Shaping a nanobody against a Micrococcales ester cyclase

Let us begin with a glutamine. It sits on a strand of our target, an ester cyclase from Micrococcales, a polar residue with hydrophobic neighbours, and the starting nanobody lays the backbone of its CDR3 loop against it. Every structure and change in binding we discuss is a computational prediction, not an observation.

The target sequence is: METAEKAVVRRFYEIAGRPEDLDEVVAPDLKGHAGAGSDLAELKASLASFLVPFPDLTPELRYLVQEDDLVSVWLTYTATHQADFAGVPASGRRVKFAEWDLMRVRDGKIVEITQYCDLFTIMSQIGALPTAAPA

The starting nanobody is: QVQLVESGGGSVQAGGSLRLSCAASGYTVLIFKMAWFRQAPGKGDERVAVINYDGSYINYADSVKGRFTISQDNAKNTVYLQMNSLKPEDTALYYCASSGYGMFSSGYDNWGQGTQVTVSS

Here is the predicted structure of the unmutated complex.
């Protein structure tokens, strides 16, 4: 039987394509790593910005692992590069990349997120690798 | 990796202005978000301003809202912090930081060494 915490986390990915609805599963005073100052408004803005070049972003959750109130997620995303991203014009290319997230869940809400998104793979797949080694 | 170098710090009287710069070099296409932090003696770090890579999101700490402005020049891989109406409590070591691995994360991968701002009464 799946825990309540894992169910909240699965719901997050189900509605991430609609950032305006994230209040359902994310606390408004969401905390970043080491209390560096993040909140739900910042998360919504970041996701909305990412959905402009990748509006068909689709998650596939591979693993959810839980200890206490922490849920670790390993997933892949697929998307089509349909608008400017990091200075690279729409390429029309399909991207597939991995993401690792660690989420703390309390009282039915995500209160903390740490994310590692494989941005290098996205940039490689759209043809925008960095130039030769810097100095 | 990304290297961050701050400049523009110094001493100023209350009510004055300073403009800080944070120049990024290296693999700068990996920068998703840039921020300014400050650390006053005996206090923890405070994020004073943040801007995402396309400029579509900007936010400020309540303590500086209306007085500080973050901006960016992506052609120069540089972010700025315009600090107006400075107060003695703004005295701190100011750092820039960048995040390159997450649209959901508030974590920062790279940190500058900081530039000192001293505001005298």
């Amino acid at each position: 039987m799946e825990t309540a915490e894992k169910a909240v986390v699965r719901r997050f990915y189900e509605i991430a394509g609609r950032p305006e609805d994230l209040d359902e599963v994310v606390a408004p005073d969401l905390k970043g790593h080491a209390g560096a100052g993040s909140d739900l408004a910042e998360l919504k803005a970041s996701l909305a910005s990412f959905l402009v070049p990748f509006p068909d972003l689709t998650p596939e959750l591979r693993y959810l692992v839980q200890e206490d109130d922490l849920v670790s997620v390993w997933l892949t995303y697929t998307a089509t590069h349909q608008a400017d991203f990091a200075g690279v014009p729409a390429s029309g290319r399909r991207v597939k990349f991995a993401e690792w997230d660690l989420m703390r869940v309390r009282d039915g809400k995500i209160v903390e997120i740490t994310q590692y998104c494989d941005l290098f793979t996205i940039m490689s797949q759209i043809g925008a690798l960095p130039t030769a080694a810097p100095a | 990796q990304v290297q961050l170098v701050e400049s523009g710090g110094g001493s100023v009287q209350a009510g004055g202005s300073l403009r800080l710069s944070c120049a990024a070099s290296g693999y700068t296409v990996l920068i998703f978000k840039m921020a300014w932090f400050r650390q006053a003696p005996g206090k923890g770090d405070e994020r004073v301003a943040v801007i995402n890579y396309d400029g579509s999101y900007i936010n400020y700490a309540d303590s500086v809202k209306g007085r500080f402005t973050i901006s960016q020049d992506n052609a120069k891989n540089t972010v700025y912090l315009q600090m107006n109406s400075l107060k003695p409590e703004d005295t701190a070591l100011y750092y820039c930081a960048s995040s390159g691995y997450g649209m959901f994360s508030s974590g920062y991968d790279n940190w500058g060494q900081g530039t000192q701002v001293t505001v005298s009464s």

Numbering is sequential along each chain, with no antibody scheme. The binder's M103, F104 and S105 hydrogen-bond through their backbone to that glutamine, Q115, while its K33 and R47 form salt bridges with target E42. Each variant is made from the best design so far, the parent sequence, and compared with it.

We start with F104L. This CDR3 phenylalanine rests against target F12, L43, L47 and Q115. The edit is predicted to be neutral, so the parent sequence stays. Leucine loses F12 but keeps the rest, suggesting that the ring is dispensable.

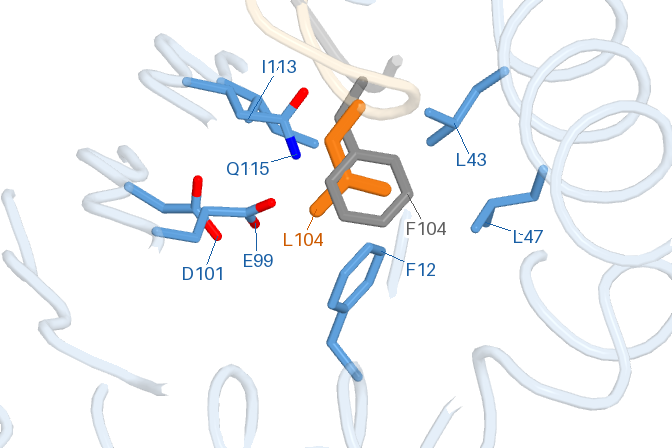
F104L near target F12, L43, L47 and Q115, with the old side chain gray, the new one orange and target residues blue. These views use one predicted model apiece and draw its polar contacts as dashes; some don't hold up in repeat predictions, and the text doesn't count them.

Next door is M103P, where methionine touches target F50 and bonds through its backbone to Q115. This variant is predicted to bind better and becomes the parent sequence. Proline trades that bond for one to the backbone of target L47 and nestles among F50, L57, Y77, E99 and C117. Its compact ring probably suits this pocket, and may also stiffen the loop.

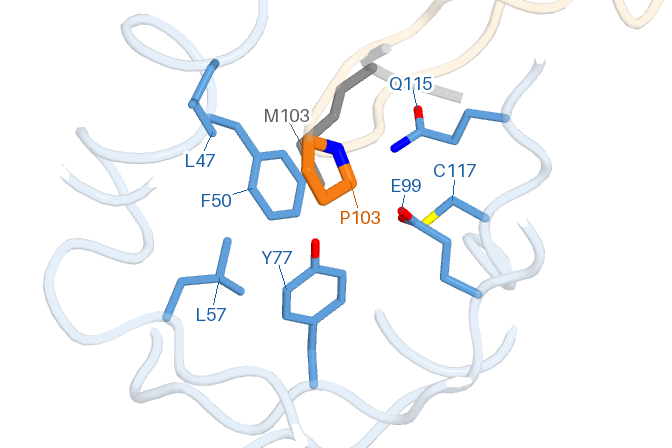
M103P among target L47, F50, L57, Y77, E99 and C117.

Now we combine S56L, Y57K, N59S and S105R. In CDR2, S56 hydrogen-bonds to target S49, and Y57 and N59 to D39, with the tyrosine also covering A41, E42 and A45. The backbone of S105 holds target Q115. The variant is predicted to bind far worse and is dropped. It cannot be placed reliably, so lost hydrogen bonds and a crowded arginine are only possible causes.

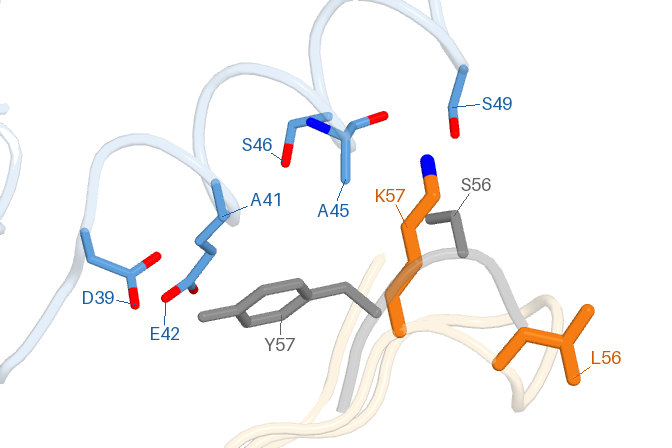
Y57K and S56L, laid onto the parent's pose, near target D39, E42, A45 and S49.

Consider L30Q, G100A, P103I and S106G. Binder L30 leans on target L119 and M123, G100 grazes L119, P103 fills its pocket, and S106 bonds to the backbone of Q115. The set is predicted to be strongly deleterious, and we leave it. No dependable complex emerges; losing the proline is a plausible cause, but is not tested alone here.

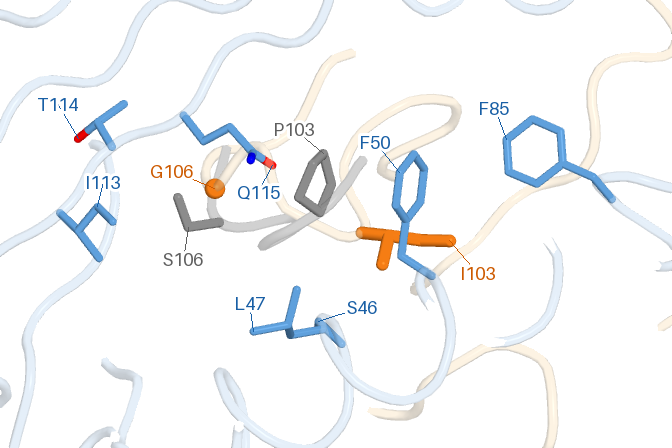
P103I and S106G, laid onto the parent's pose, near target L47, F50 and Q115.

Take V29S, F104L, S105A and S106L. V29 brushes target A86, F104 lies against F12, L43, L47 and Q115, and both serines hydrogen-bond with Q115. The result is predicted to bind better, and all four edits enter the parent sequence. Binder L106 now contacts target E42, L43 and I113 and pairs backbone to backbone with H33. That added nonpolar contact may help, though the credit belongs to the group.

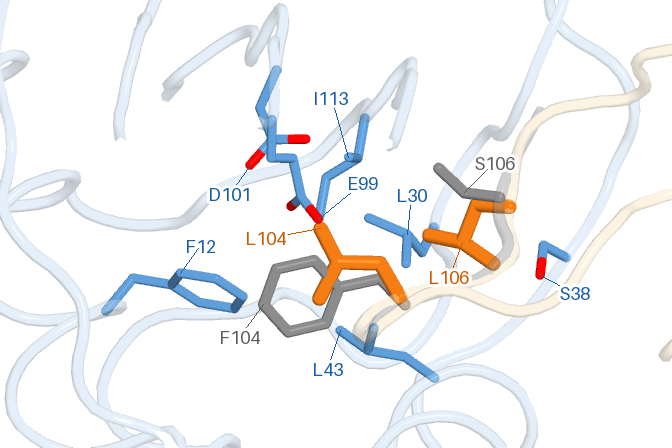
F104L and S106L beside target F12, L30, L43 and I113.

What about P103K? Here the proline is surrounded by target F50, L57, Y77, F97, E99 and C117. The lysine variant is predicted to bind worse, so proline stays. Lysine does form a salt bridge with target E99 and a hydrogen bond to Y77, but these apparently do not repay the cost of burying a charge and losing the ring's fit and the backbone bond to L47.

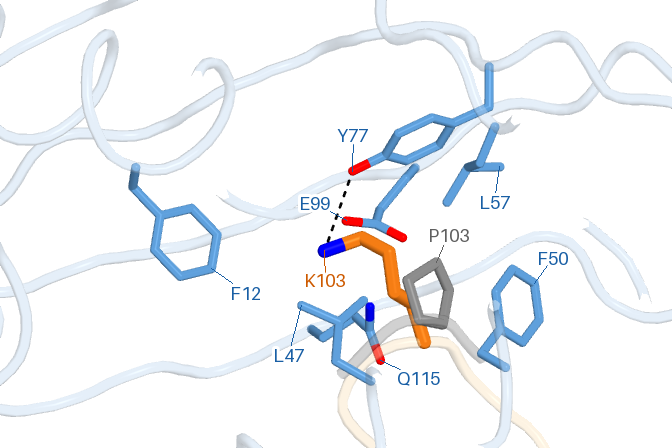
P103K among target L47, F50, Y77 and E99.

P103E puts the opposite charge in place of the same pocket-bound proline. It is predicted to be strongly deleterious and is discarded. We have no trustworthy structure, but an acid near target E99 would likely be repelled.

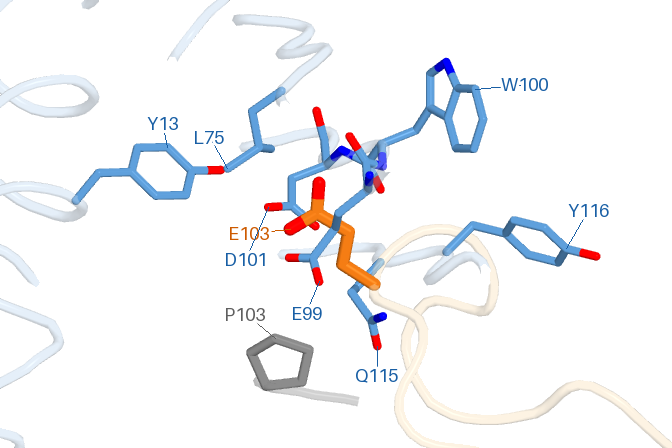
P103E, laid onto the parent's pose, near target E99, D101 and Q115.

We turn to K33H, S56V, L104Y and L106I. K33 pairs with target E42, S56 skims A45 and S49, L104 touches F12, L43 and Q115, and L106 meets H33, E42, L43 and I113. This variant is predicted to bind far worse and is not kept. The tyrosine reaches further, to target Y77, E99 and D101, but histidine offers E42 only a hydrogen bond, and isoleucine loses the backbone bond to H33. Binder R47 and D54 also lose hydrogen bonds, so perhaps the extra bulk unsettles the wider interface.

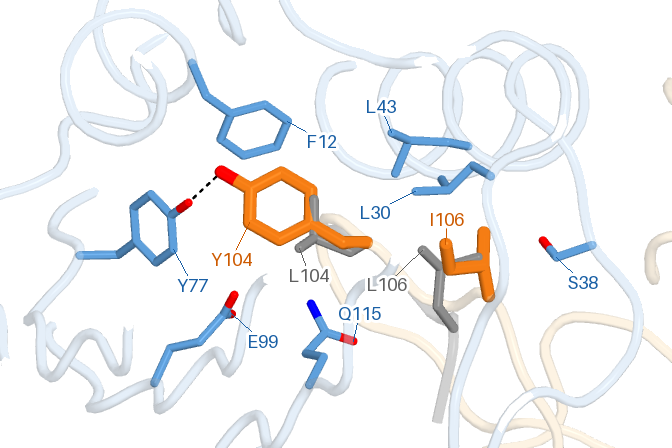
L104Y and L106I near target F12, L30, L43, Y77 and E99.

Now try G26N, Y27R, G100T and Y108H. G26 lightly meets target A132 and A133, Y27 lies on P130 and A132, G100 grazes L119, and Y108 rests on H33. Together they are predicted to be neutral, and the parent sequence stands. Threonine settles against target L119, while positions 26 and 27 let go and histidine only brushes A36. Either these contacts matter little, or gains and losses cancel.

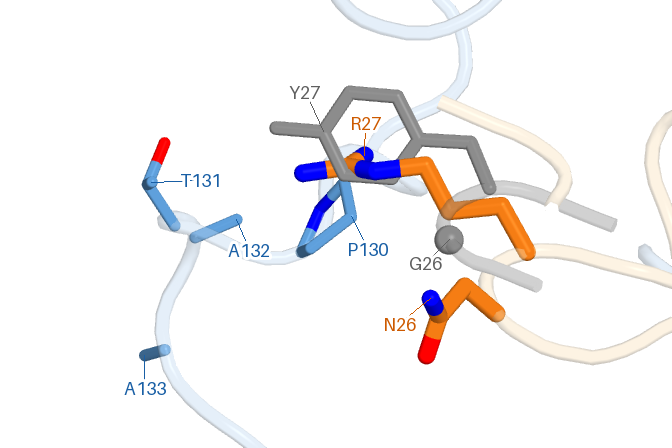
Y27R and G26N beside target P130, T131, A132 and A133.

L104F restores the original ring where leucine touches target F12, L43 and Q115. It is predicted to bind about as well, so leucine remains. The ring adds target D101 and I113 while binder L106 slips off L43, which may amount to an even exchange.

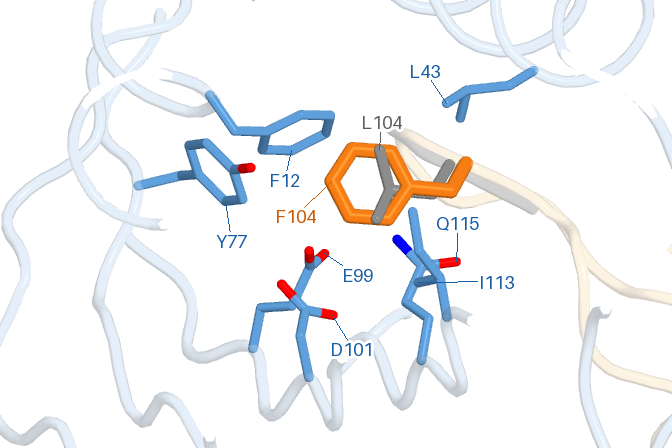
L104F among target F12, L43, D101, I113 and Q115.

Next, P103S comes with Y108W, replacing the proline in the F50 pocket and the tyrosine on target H33. The pair is predicted to be deleterious and is set aside. Serine hydrogen-bonds to target E99 and Q115 but keeps close packing only with F50, and tryptophan hardly reaches H33 and A36. An underfilled pocket is one likely explanation.

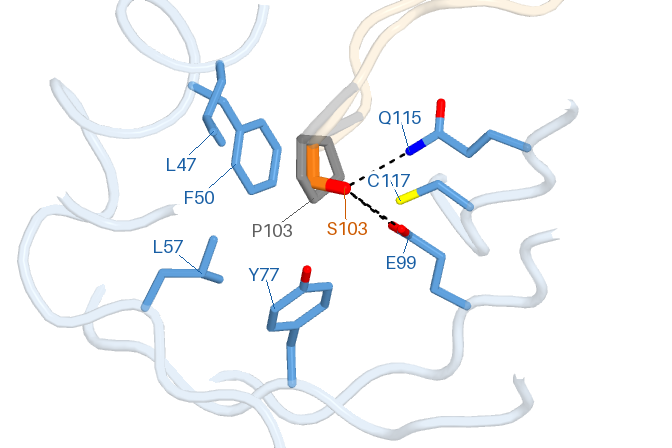
P103S near target F50, Y77, E99 and Q115.

Now pair Y108W with L30I. Again the tyrosine starts on target H33, and binder L30 touches L119, M123 and P130. This combination is predicted to be neutral and is not adopted. Isoleucine keeps only L119, and tryptophan just skims H33. Since tryptophan is tolerated here, P103S looks the likelier cause of the previous result.

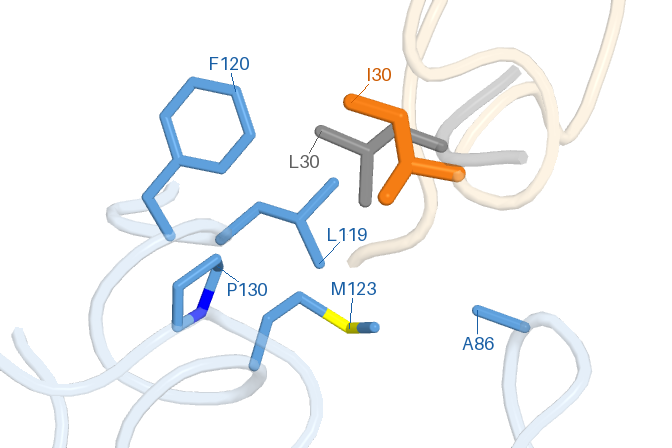
L30I beside target L119, M123 and P130.

Another variant carries F32D, L104F, L106I and D109F. F32 lies on target S46 and S49, the leucines share L43, L106 also bonds to H33, and D109 has no lasting partner. It is predicted to bind worse, and we keep the parent sequence. F109 finds target T114 and Q115, and F104 reaches Y13 and A16, but D32 disengages, the H33 bond goes, and binder D54 and Y57 lose hydrogen bonds. L104F alone is neutral, so suspicion falls on the other edits or their combination.

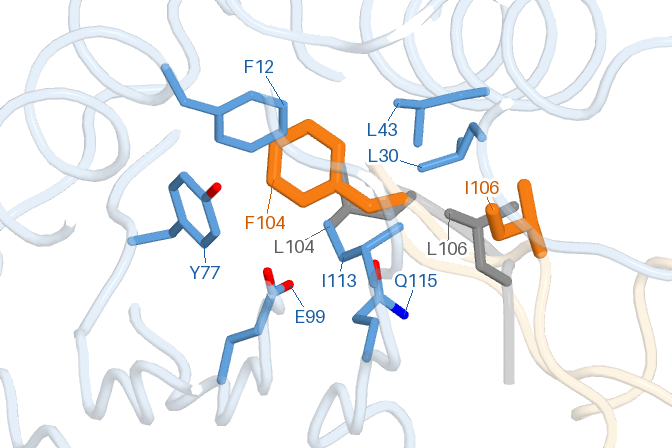
L104F and L106I near target F12, L30, L43 and Q115.

L106R changes just the leucine that meets target H33, E42, L43 and I113. The edit is predicted to be neutral, and leucine is retained. Arginine instead makes hydrogen bonds with target Q115 and the backbone of C117. These may compensate, so this position does not seem to require a hydrophobic residue.

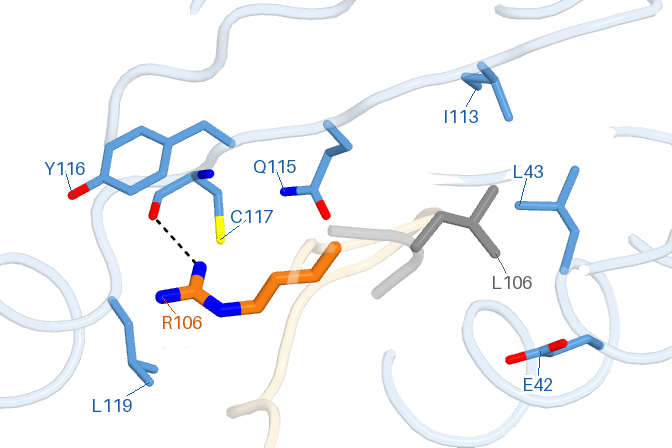
L106R near target E42, I113, Q115 and C117.

G100Y adds a ring to the glycine that grazes target L119. This is predicted to be beneficial and gives us a new parent sequence. The tyrosine lies against L119, taking over from binder Y101, and presumably covers that hydrophobic side chain more effectively.

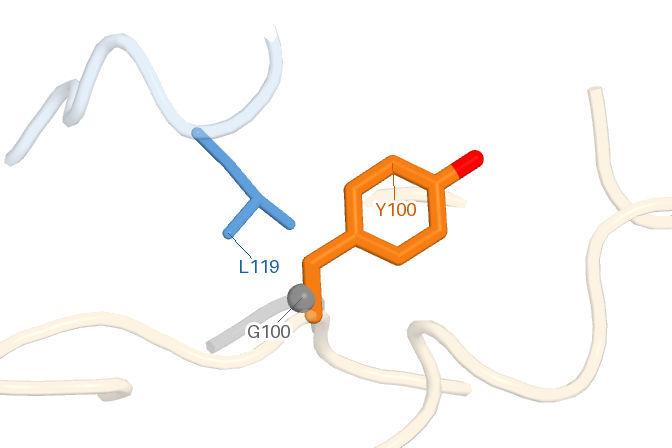
G100Y beside target L119.

M34T alters a CDR1 methionine with no stable target contact. The variant is predicted to bind much as before and is not carried forward. Threonine does not engage the target either.

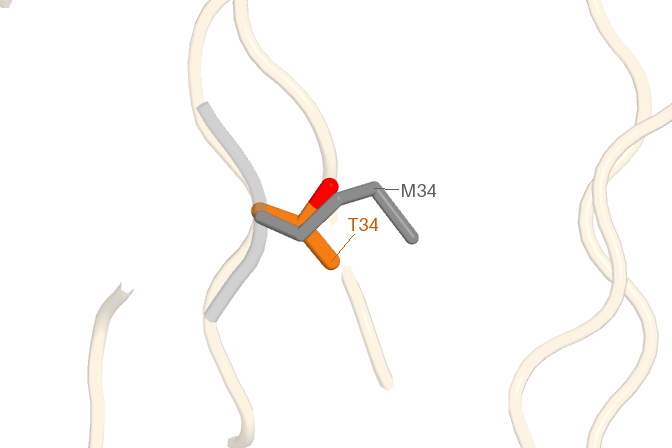
M34T, with no target residue close enough to draw.

Then we have N59Q with L104I. N59 hydrogen-bonds to target D39, and L104 touches F12, L43 and Q115. These edits are predicted to be neutral, leaving the parent sequence unchanged. Glutamine scarcely reaches D39, while isoleucine adds target I113, possibly offsetting the loss.

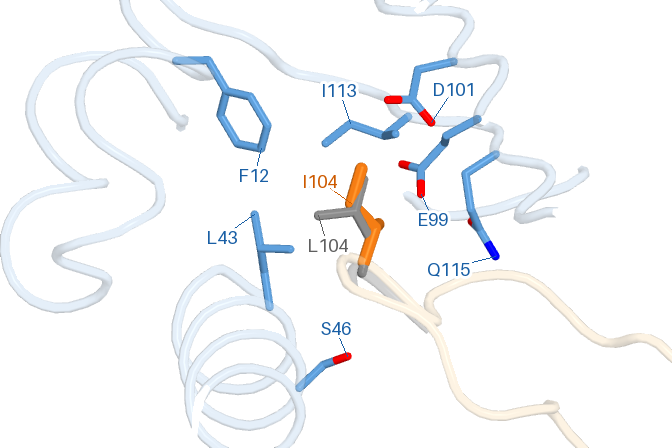
L104I among target F12, L43, I113 and Q115.

Now combine M34T with S99G, where neither original residue has a steady hold on the target. The variant is predicted to bind better, and both edits are kept. Neither new residue makes lasting contact, so direct interactions do not explain it. However, the backbones of binder G102 and P103 now bond to target S46, and that of L104 switches from S46 to Q115. Since M34T alone is neutral, glycine, by itself or with threonine, may let CDR3 settle differently.

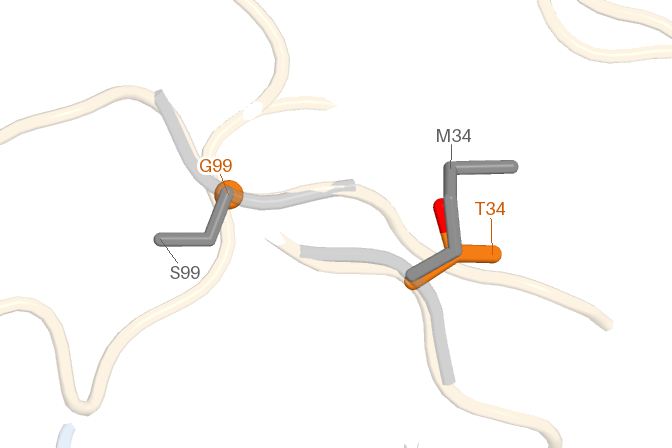
M34T and S99G, with no target residue close enough to draw.

That variant is our best overall, and it is predicted to bind far better than the start, with a confidently modelled interface. It carries V29S, M34T, S99G, G100Y, M103P, F104L, S105A and S106L.

Its sequence is: QVQLVESGGGSVQAGGSLRLSCAASGYTSLIFKTAWFRQAPGKGDERVAVINYDGSYINYADSVKGRFTISQDNAKNTVYLQMNSLKPEDTALYYCASGYYGPLALGYDNWGQGTQVTVSS

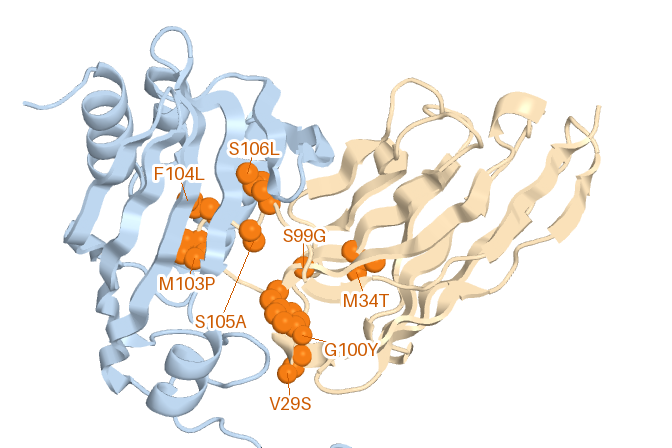
The final complex, with the target pale blue, the binder pale orange and side chains that differ from the start as orange spheres.

So what does this target want? The predictions favor a CDR3 whose backbone can hydrogen-bond to target S46, L47 and Q115, with proline at 103 in the pocket of F50, Y77, E99 and C117. At 104 they accept leucine, isoleucine or phenylalanine against target F12 and L43. Leucine at 106 serves beside target I113, though arginine does about as well. They also favor tyrosine at 100 over target L119, and glycine at 99 in the company of threonine at 34.

Around that loop, the favored design keeps binder K33 and R47 paired with target E42, F32 against S46 and S49, and polar CDR2 side chains bonded to D39 and S49. Binder positions 26, 27 and 108 appear more forgiving. The predictions argue against a charge at 103, and probably serine too. They counsel caution with tyrosine at 104, isoleucine at 106 and stripping the surrounding polar contacts, although that evidence comes only from combined edits.